Scientist: The target is a response regulator receiver protein from Dethiosulfovibrio: MTRVMVVDDDLSVCATLVAFLEDCGYEVYSFNSGESAYEWIRTNRVDVAVVDLRLPAMSGDRLILNMRELLPDLPCVIYTGSPDFDPGSQYVELENVPVFRKPLVDLTVLLDEIEALSQEVSSHGVDHGSGR

The starting antibody Fv is: VH: EVQLVESGGGLVQPGGSLRLSCAASGYTFKNYYINWVRQAPGKGLEWVGDIDYDGSTINYNQNFKDRFTISRDKSKNTAYLQMNSLRAEDTAVYYCARLGYDEETDEWTSYWGQGTLVTVSS VL: DIQMTQSPSSLSASVGDRVTITCRASESLNIFGIDSLNWFQQKPGKAPKLLIYSGSRLQSGVPSRFSGSGSGTDFTLTISSLQPEDFATYYCHQYDLLSVAFGQGTKVEIK

Predicted complex (target, then binder):
């Protein structure tokens, strides 16, 4: 079962995404801060992360970089209300991260991207190295 | 409440095999790893390995990877530690544990079984 | 593999003493300002109990006399005023998706 992480400090956005993705057959884990998401991913695997750019105390793009220290190939999507965000402008490592703008009239566009990204993870596998 | 119960320990001769079980109960099958940790009498804790909740990822302490196999049965909420070619130094209490950040309590937690004793002796 | 070294291996102290235990990791445990270092307490015949996680965060229900400090490779567990129930063995523990290790333990005996 594909595991999706959702990180967004807006409780209604999280509730909407969780309900939508669970109805589509995903196992969903949601967090309202970058810190709680990061503490959780230290010890848990996910297949795709959907990350709000604006989080309390840290930016979502910085969170993605740090999660990828633990899961180097973690597929990520930025879901943001910021109209002019370019993921590669601050961090070149993120230039290929898909960006979706809130609000989405049709959440199936986000679903299609999540499904495509999760199939990439399955074909490449995950290697945690020695000792883990 | 999360509960873990180990079983399957006992006396076994050197060279023998034993399978330990870790039965989990409560609302426990969220995305946590089940860990096996052992403790020889009077000694420290030694990590043996772990398994993802769906069995897709299994990691071993390299000292055990050629003799021990970790598996799980999701339908029974149970993880297993298969130990082969047992030696006297494998005598220990074997714990299973769930370690990690708990999104429901918003903090790191640990849940441990009470352990099961394995004695390897002639 | 990350090696975790605790010091001292054992100590004796009186009730009320301040006790410090150190743990050194062979590599930095810090990622994103967060250290993947935990402290456990274990009493004879019992499973370990989590005291401190992420280097310095106190687990709910743990008395405030316990504190964790340090970062990167060097960590300290402090018991500010030792109580009779603190007689136990203490372990540092590294745990994340990349590695898992325990220190060898520090036995605290009450004098």
């Amino acid at each position: 079962m594909t595991r999706v992480m959702v990180v967004d400090d807006d409780l209604s956005v999280c509730a909407t995404l969780v309900a939508f993705l669970e109805d589509c057959g995903y196992e969903v884990y949601s967090f309202n801060s970058g810190e709680s998401a990061y503490e959780w991913i230290r010890t848990n695997r996910v297949d795709v992360a959907v990350v709000d750019l604006r989080l309390p105390a840290m930016s979502g793009d910085r969170l993605i970089l740090n999660m990828r220290e633990l899961l180097p190939d973690l597929p990520c999507v930025i879901y943001t209300g910021s109209p002019d965000f370019d993921p590669g402008s601050q961090y070149v490592e993120l230039e290929n991260v898909p960006v979706f703008r809130k609000p989405l009239v049709d959440l199936t566009v986000l679903l299609d991207e999540i499904e495509a990204l999760s199939q990439e993870v399955s074909s490449h596998g995950v290697d945690h190295g020695s000792g883990r | 409440e999360v509960q873990l119960v180990e079983s399957g320990g006992g006396l076994v001769q050197p060279g023998g095999s034993l399978r330990l079980s870790c039965a989990a109960s409560g609302y426990t099958f969220k995305n946590y790893y089940i860990n096996w940790v052992r403790q020889a009498p009077g000694k420290g804790l030694e990590w043996v390995g772990d398994i993802d909740y769906d069995g897709s990822t299994i990691n071993y302490n390299q000292n055990f990877k050629d003799r021990f196999t970790i598996s799980r049965d999701k339908s029974k909420n149970t993880a297993y530690l298969q130990m082969n070619s047992l030696r006297a130094e494998d005598t220990a209490v074997y714990y299973c544990a769930r370690l990690g950040y708990d999104e429901e309590t918003d903090e790191w937690t640990s849940y441990w079984g009470q352990g099961t004793l394995v004695t390897v002796s002639s | 593999d990350i090696q975790m070294t605790q010091s001292p291996s054992s100590l004796s102290a009186s009730v009320g003493d301040r006790v410090t235990i150190t743990c050194r990791a062979s590599e930095s445990l810090n990622i994103f300002g967060i250290d993947s270092l935990n402290w456990f307490q274990q009493k004879p015949g019992k499973a370990p109990k989590l005291l401190i996680y992420s280097g310095s965060r106190l687990q709910s229900g743990v008395p405030s006399r316990f504190s964790g400090s340090g970062s990167g490779t060097d960590f300290t567990l402090t018991i500010s005023s030792l109580q009779p129930e603190d007689f136990a063995t203490y372990y540092c523990h590294q745990y994340d998706l990349l590695s898992v290790a325990f220190g060898q333990g520090t036995k605290v005996e009450i004098k």

Where do they meet?

Colleague: Mainly along the target helix carrying Tyr38 to Thr43, the loop after it and a neighbouring helix, with strand residues Arg3 and Tyr29 on one side and the C-terminal tail nearby. HC and LC mark the antibody's heavy and light chains, each numbered sequentially. All structures and outcomes here come from computation, with no assay behind them.

Scientist: HC Tyr33, in CDR-H1, rests against target Thr43. Is Y33V predicted to be beneficial?

Colleague: No, it is detrimental. The variant has no reliable placement, perhaps because valine cannot fill the ring's space.

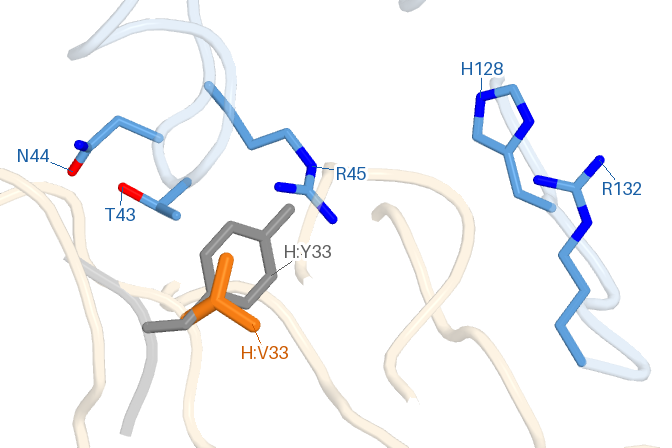
HC Y33V near target Thr43, Asn44 and Arg45, with the old side chain gray, the new one orange and target residues blue. Only one of the repeated predictions is pictured each time, with dashes for its possible hydrogen bonds; the text follows the consensus of the predictions, so the two can differ.

Scientist: HC Asp54, in CDR-H2, forms a salt bridge with target Arg45. Is D54F a predicted downgrade?

Colleague: Yes, a downgrade, with an uncertain pose. Phenylalanine probably suits this basic patch poorly because it cannot balance the charge.

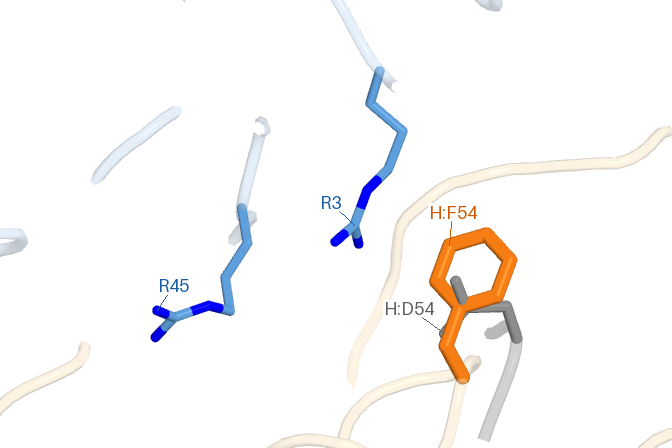
HC D54F beside target Arg3 and Arg45.

Scientist: LC Leu97, in CDR-L3, shares a backbone hydrogen bond with target Arg42 and nestles against Arg42, Thr43, Asn44 and Leu71. Is L97R predicted to be better, worse or the same?

Colleague: Worse, and no convincing complex emerges. Arginine likely spoils a snug fit while bringing positive charge close to Arg42.

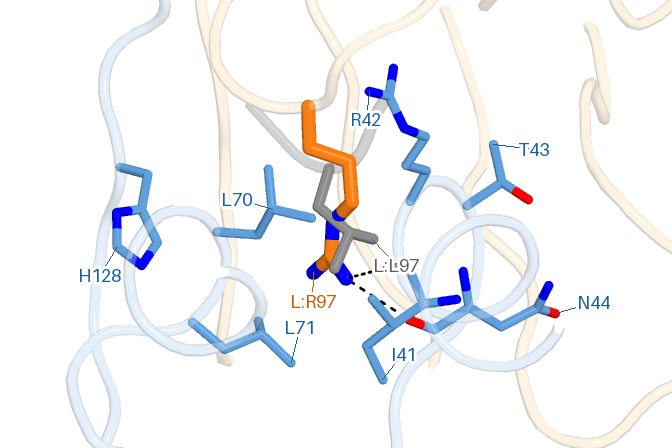
LC L97R among target Arg42, Thr43, Asn44 and Leu71.

Scientist: HC Asp52, in CDR-H2, pairs with target Arg3 and Arg45, while HC Trp108, in CDR-H3, touches Thr43. Does D52E+W108L weaken or strengthen predicted binding?

Colleague: It strengthens it, so this design becomes the incumbent. Glu52 keeps the salt bridges and also lies against Arg45, while Leu108 has no lasting target contact. Nearby, HC Tyr101 gains a backbone hydrogen bond to target Trp40. Glutamate's reach may help, but the two substitutions cannot be separated.

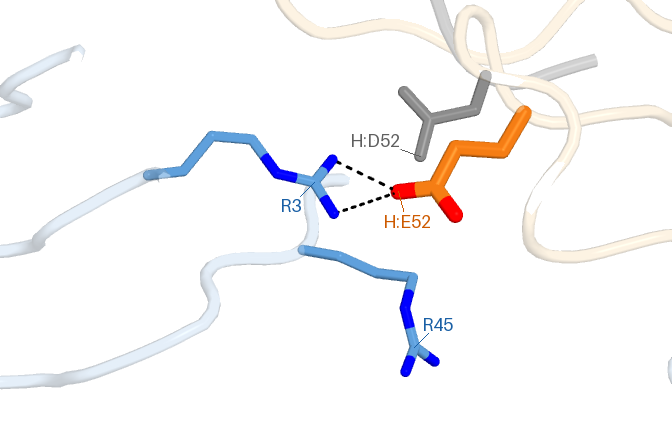
HC D52E with target Arg3 and Arg45.

Scientist: In that incumbent, LC Ser36 in CDR-L1 touches target Arg42, and LC Arg57 in CDR-L2 forms a salt bridge with Glu39. Assess whether S36Q+R57H damages predicted binding.

Colleague: It does, severely, leaving no trustworthy pose. Glutamine may crowd Arg42, and histidine is mostly uncharged, but either could be responsible.

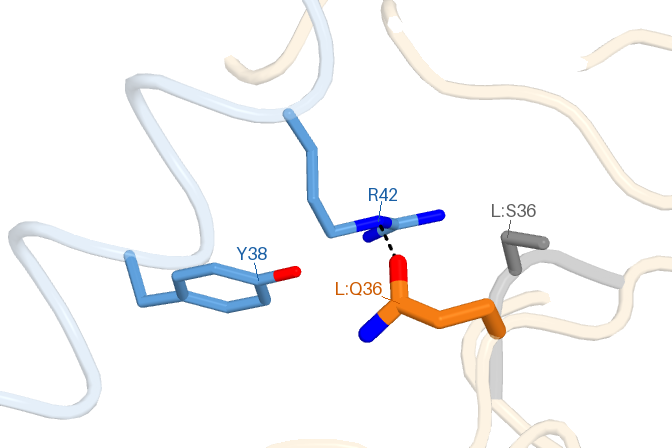
LC S36Q near target Tyr38 and Arg42.

Scientist: HC Tyr53, in CDR-H2, now has no stable target contact, and HC Gly100, in CDR-H3, grazes Thr43. Can Y53R+G100R be regarded as beneficial?

Colleague: Yes, the prediction improves, and both are carried forward. Arg53 forms a salt bridge with target Glu27, though it also approaches the like-charged Arg3. Arg100 only brushes Tyr29, Trp40, Thr43 and Asn44, and HC Glu52 loses its bridge to Arg45. Reaching Glu27 is a plausible benefit, though neither substitution is isolated.

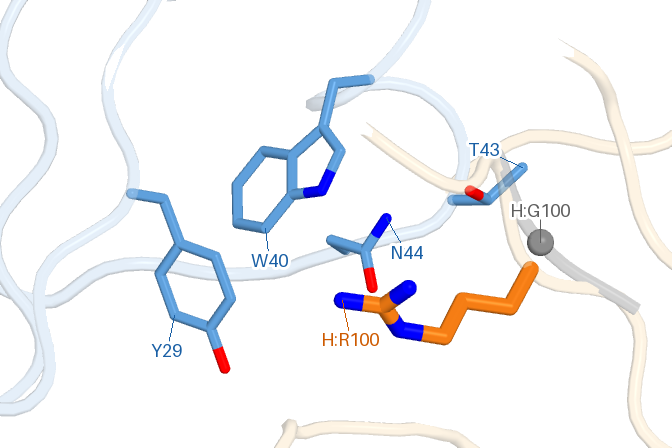
HC G100R near target Tyr29, Trp40, Thr43 and Asn44.

Scientist: HC Tyr101, in CDR-H3, lies against target Glu39 and Trp40, with backbone hydrogen bonds to Trp40, Thr43 and Asn44. LC Tyr95, in CDR-L3, touches Thr43 and Arg132 and hydrogen-bonds to the latter. Is HC Y101I + LC Y95E a predicted downgrade?

Colleague: Yes, a large one, with no dependable docking. Removing both rings probably strips away much of the packing around this helix.

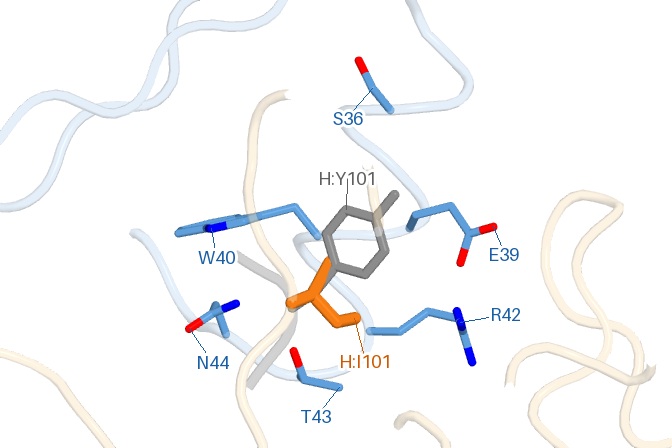
HC Y101I, laid onto the earlier design's pose, near target Glu39, Trp40, Thr43 and Asn44.

Scientist: LC Asp96, in CDR-L3, contacts target Arg42 and Leu70 and has a backbone hydrogen bond to Arg132. How does D96V compare with the incumbent?

Colleague: Its predicted binding is far worse, and its position is unresolved. Aspartate may suit the positive surroundings or support the loop's shape in a way that branched, nonpolar valine cannot.

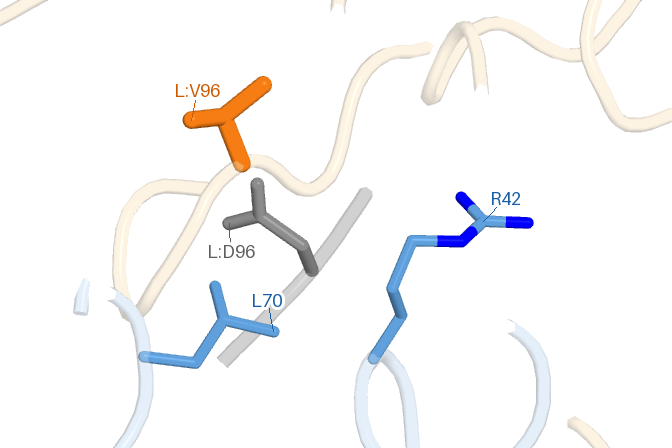
LC D96V, laid onto the earlier design's pose, beside target Arg42 and Leu70.

Scientist: HC Ile58, in CDR-H2, just reaches target Asp127. LC Ser54, in CDR-L2, hydrogen-bonds to Glu39 and Arg42. Does HC I58L + LC S54L weaken or strengthen predicted binding?

Colleague: It weakens it greatly, and the model cannot settle on a pose. Replacing a small hydroxyl with a greasy group between charged residues looks costly, although the HC substitution may contribute.

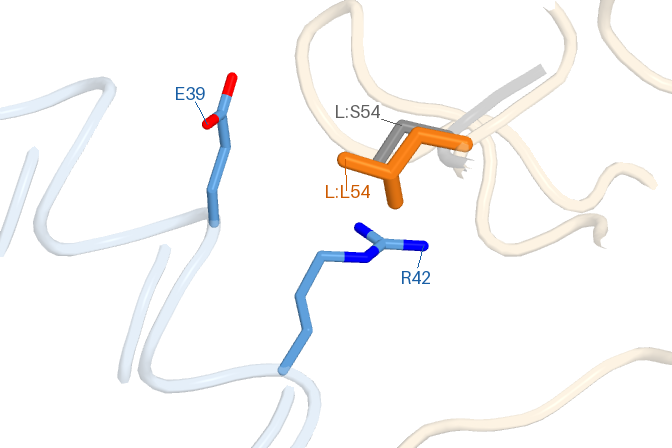
LC S54L beside target Glu39 and Arg42.

Scientist: HC Tyr33 now only skims target Thr43, Arg45 and Arg132, and HC Arg100 has its light contacts around Trp40. Assess whether Y33W+R100G damages predicted binding.

Colleague: It does, badly. Trp33 hydrogen-bonds to the Thr43 backbone and leans on Arg132, while Gly100 makes no lasting contact. Elsewhere, HC Asn31 loses a backbone bond to target Glu27, and LC Asp96 leaves Leu70. These shifts hardly explain so large a drop. Position 33 may need tyrosine's particular size, but the reversion confounds that reading.

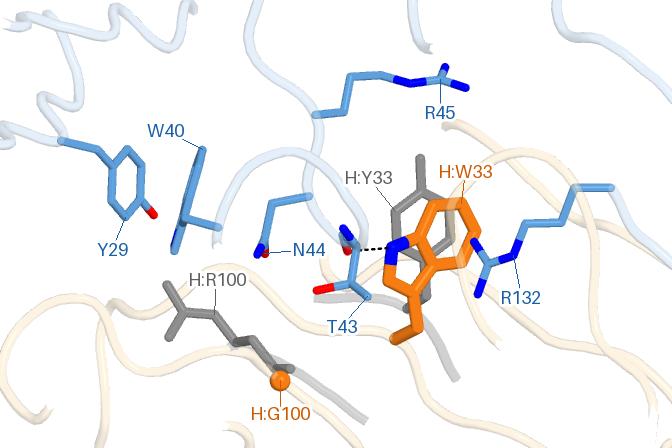
HC Y33W+R100G with target Trp40, Thr43, Asn44 and Arg132.

Scientist: LC Ile31, in CDR-L1, sits against target Tyr38, and LC Leu98, in CDR-L3, against Leu70. Is I31S+L98Y predicted to be beneficial?

Colleague: No, it is inconsequential, so the incumbent stays. Ser31 hydrogen-bonds to Tyr38, while Tyr98 keeps the Leu70 contact and adds backbone bonds to Gly131 and Arg132. Lost packing elsewhere, including HC Glu103 against target Trp40, may offset those gains.

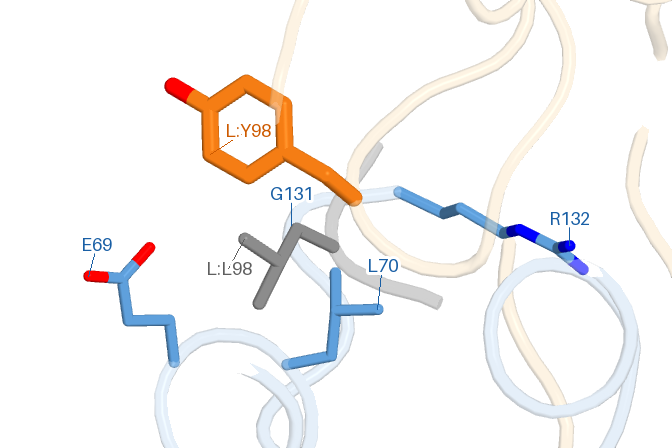
LC L98Y near target Leu70, Gly131 and Arg132.

Scientist: HC Tyr101 still lies against target Glu39 and Trp40, and LC Ser99, in CDR-L3, touches Gly131. Is HC Y101P + LC S99R a predicted downgrade?

Colleague: Yes, a steep one, without a credible pose. Proline removes the ring and the backbone NH, and arginine adds charge near target Arg132. Both designs lacking Tyr101 fare badly, which suggests its ring matters, though each carries another substitution.

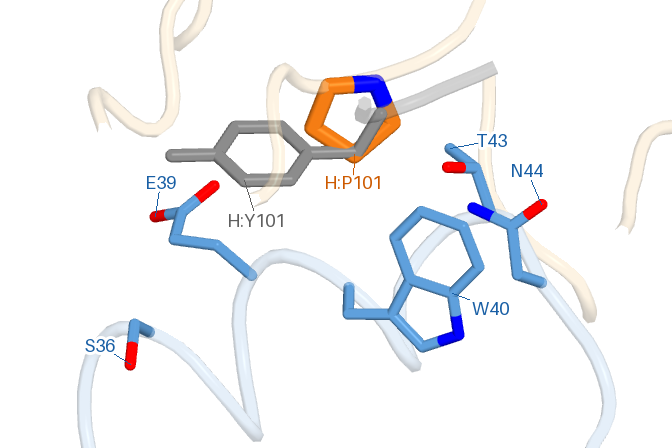
HC Y101P near target Glu39, Trp40, Thr43 and Asn44.

Scientist: HC Glu52 pairs with target Arg3, and HC Ile58 remains at the fringe by Asp127. Is E52N+I58T predicted to be better, worse or the same?

Colleague: Much worse, with no reliable arrangement. Asparagine lacks the charge that aspartate and glutamate both offer Arg3, a likely cause. However, both designs altering Ile58 drop sharply, so it may have a structural role.

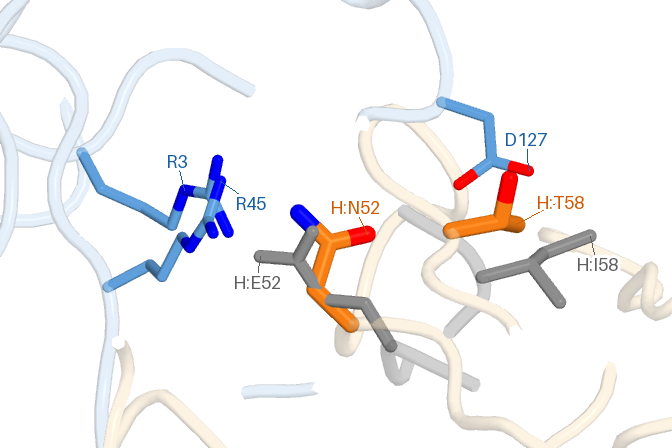
HC E52N+I58T with target Arg3, Arg45 and Asp127.

Scientist: HC Phe29, in CDR-H1, makes glancing contact with target Met1, Glu27 and Tyr29. Does F29W weaken or strengthen predicted binding?

Colleague: Neither; it holds steady and is not kept. Trp29 still only brushes Glu27 and Tyr29, so the larger ring seems to add little.

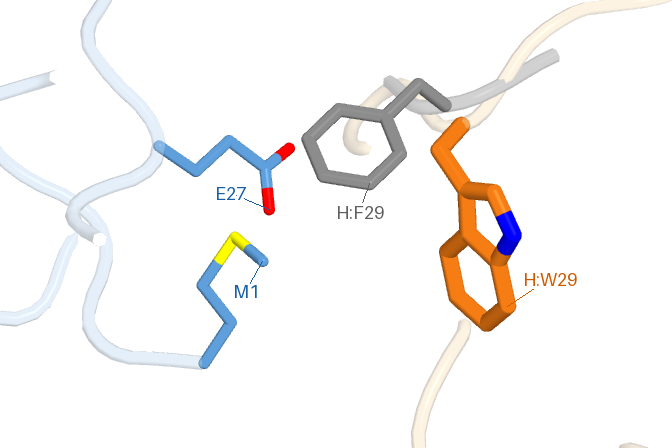
HC F29W near target Met1 and Glu27.

Scientist: LC Val100, in CDR-L3, shares a backbone hydrogen bond with target Gly131 and rests on Arg132. Assess whether V100K damages predicted binding.

Colleague: It doesn't; predicted binding improves, giving a new incumbent. Lys100 has no persistent target contact, and HC Trp47 and Asp50 also release Arg132, while HC Asn31 gains hydrogen bonds and packing with target Asn44. Lysine may repel the tail and let the antibody settle onto the folded domain. That is tentative, since I31S+L98Y gains the same Asn44 contacts without improving.

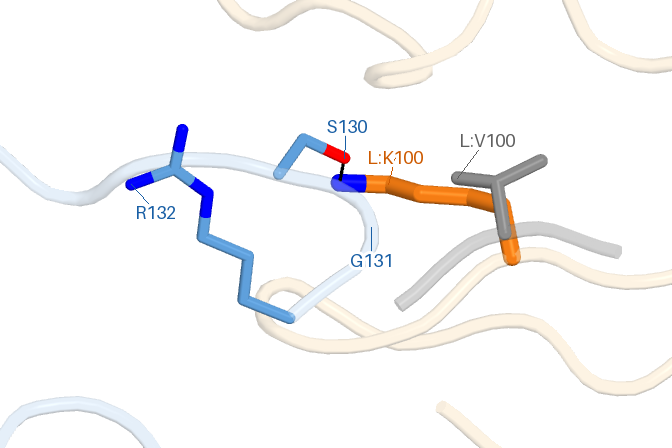
LC V100K near target Ser130, Gly131 and Arg132.

Scientist: LC Arg57 still forms its salt bridge with target Glu39. Is R57S predicted to be beneficial?

Colleague: No, it makes no real difference, and arginine stays. Ser57 has no regular target contact, so the bridge appears dispensable. Its loss alone is therefore unlikely to explain S36Q+R57H, which shifts suspicion toward Gln36 without clearing histidine.

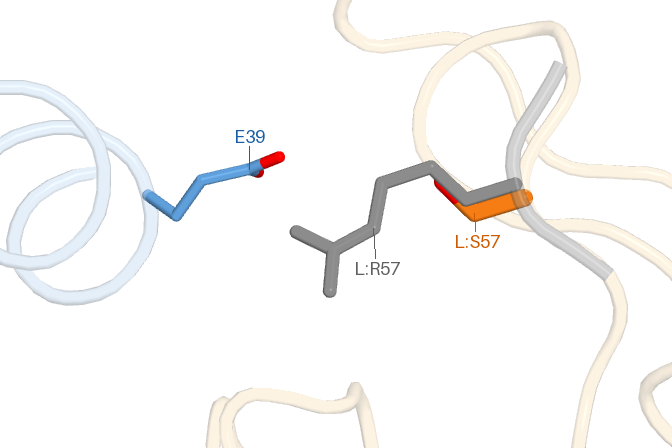
LC R57S near target Glu39.

Scientist: HC Arg53 pairs with target Glu27 while lying near Arg3, and LC Leu98 rests on Leu70. Is HC R53A + LC L98A a predicted downgrade?

Colleague: Yes, a downgrade. Ala53 loses the salt bridge, Ala98 scarcely reaches Leu70, and HC Asn31 gives up its hydrogen bonds to target Asn44. Either truncation could account for it.

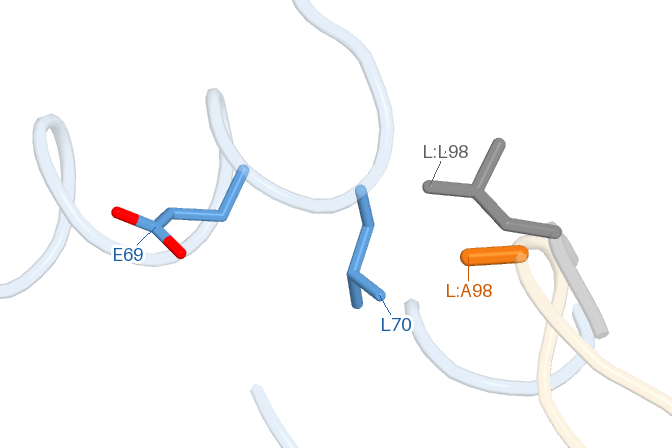
LC L98A near target Glu69 and Leu70.

Scientist: Which design comes out best overall?

Colleague: The one carrying HC D52E+Y53R+G100R+W108L and LC V100K. It is predicted to bind far better than the start, with moderate confidence in its interface: VH: EVQLVESGGGLVQPGGSLRLSCAASGYTFKNYYINWVRQAPGKGLEWVGDIERDGSTINYNQNFKDRFTISRDKSKNTAYLQMNSLRAEDTAVYYCARLRYDEETDELTSYWGQGTLVTVSS VL: DIQMTQSPSSLSASVGDRVTITCRASESLNIFGIDSLNWFQQKPGKAPKLLIYSGSRLQSGVPSRFSGSGSGTDFTLTISSLQPEDFATYYCHQYDLLSKAFGQGTKVEIK

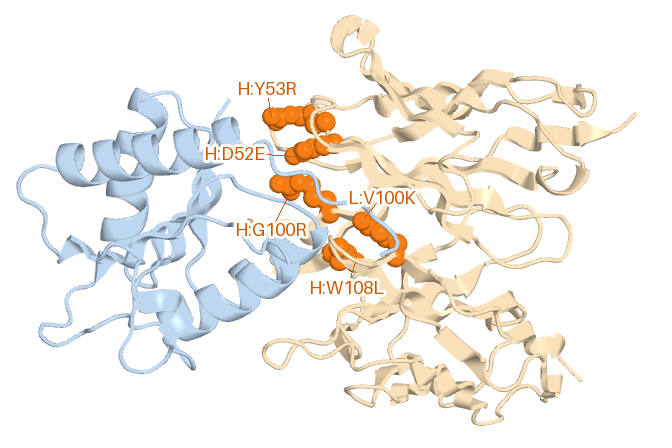
The final complex, with the target pale blue, the binder pale orange and side chains that differ from the start as orange spheres.

Scientist: What does this target want from a binder?

Colleague: The predictions favor acidic residues at HC 52 and 54 facing target Arg3 and Arg45, and possibly arginine at HC 53 for Glu27. Around the central helix they favor tyrosine at HC 33 and 101 and LC 95, and small polar residues at LC 36 and 54, though most of that evidence comes from paired substitutions. CDR-L3 does best with Asp96 and Leu97 against target Arg42, probably a sizeable hydrophobic residue at 98 for Leu70, and lysine over valine at 100.

LC Phe32, against target Tyr38 and the neighbouring helix, and HC Asn31 and Glu103, by the strands, also carry the modelled interface, but no design varies them. Contacts with the tail and the LC Arg57 bridge seem optional. The predictions argue against swapping the acidic or small polar contacts for hydrophobic ones, removing the central tyrosines, or putting positive charge at LC 97.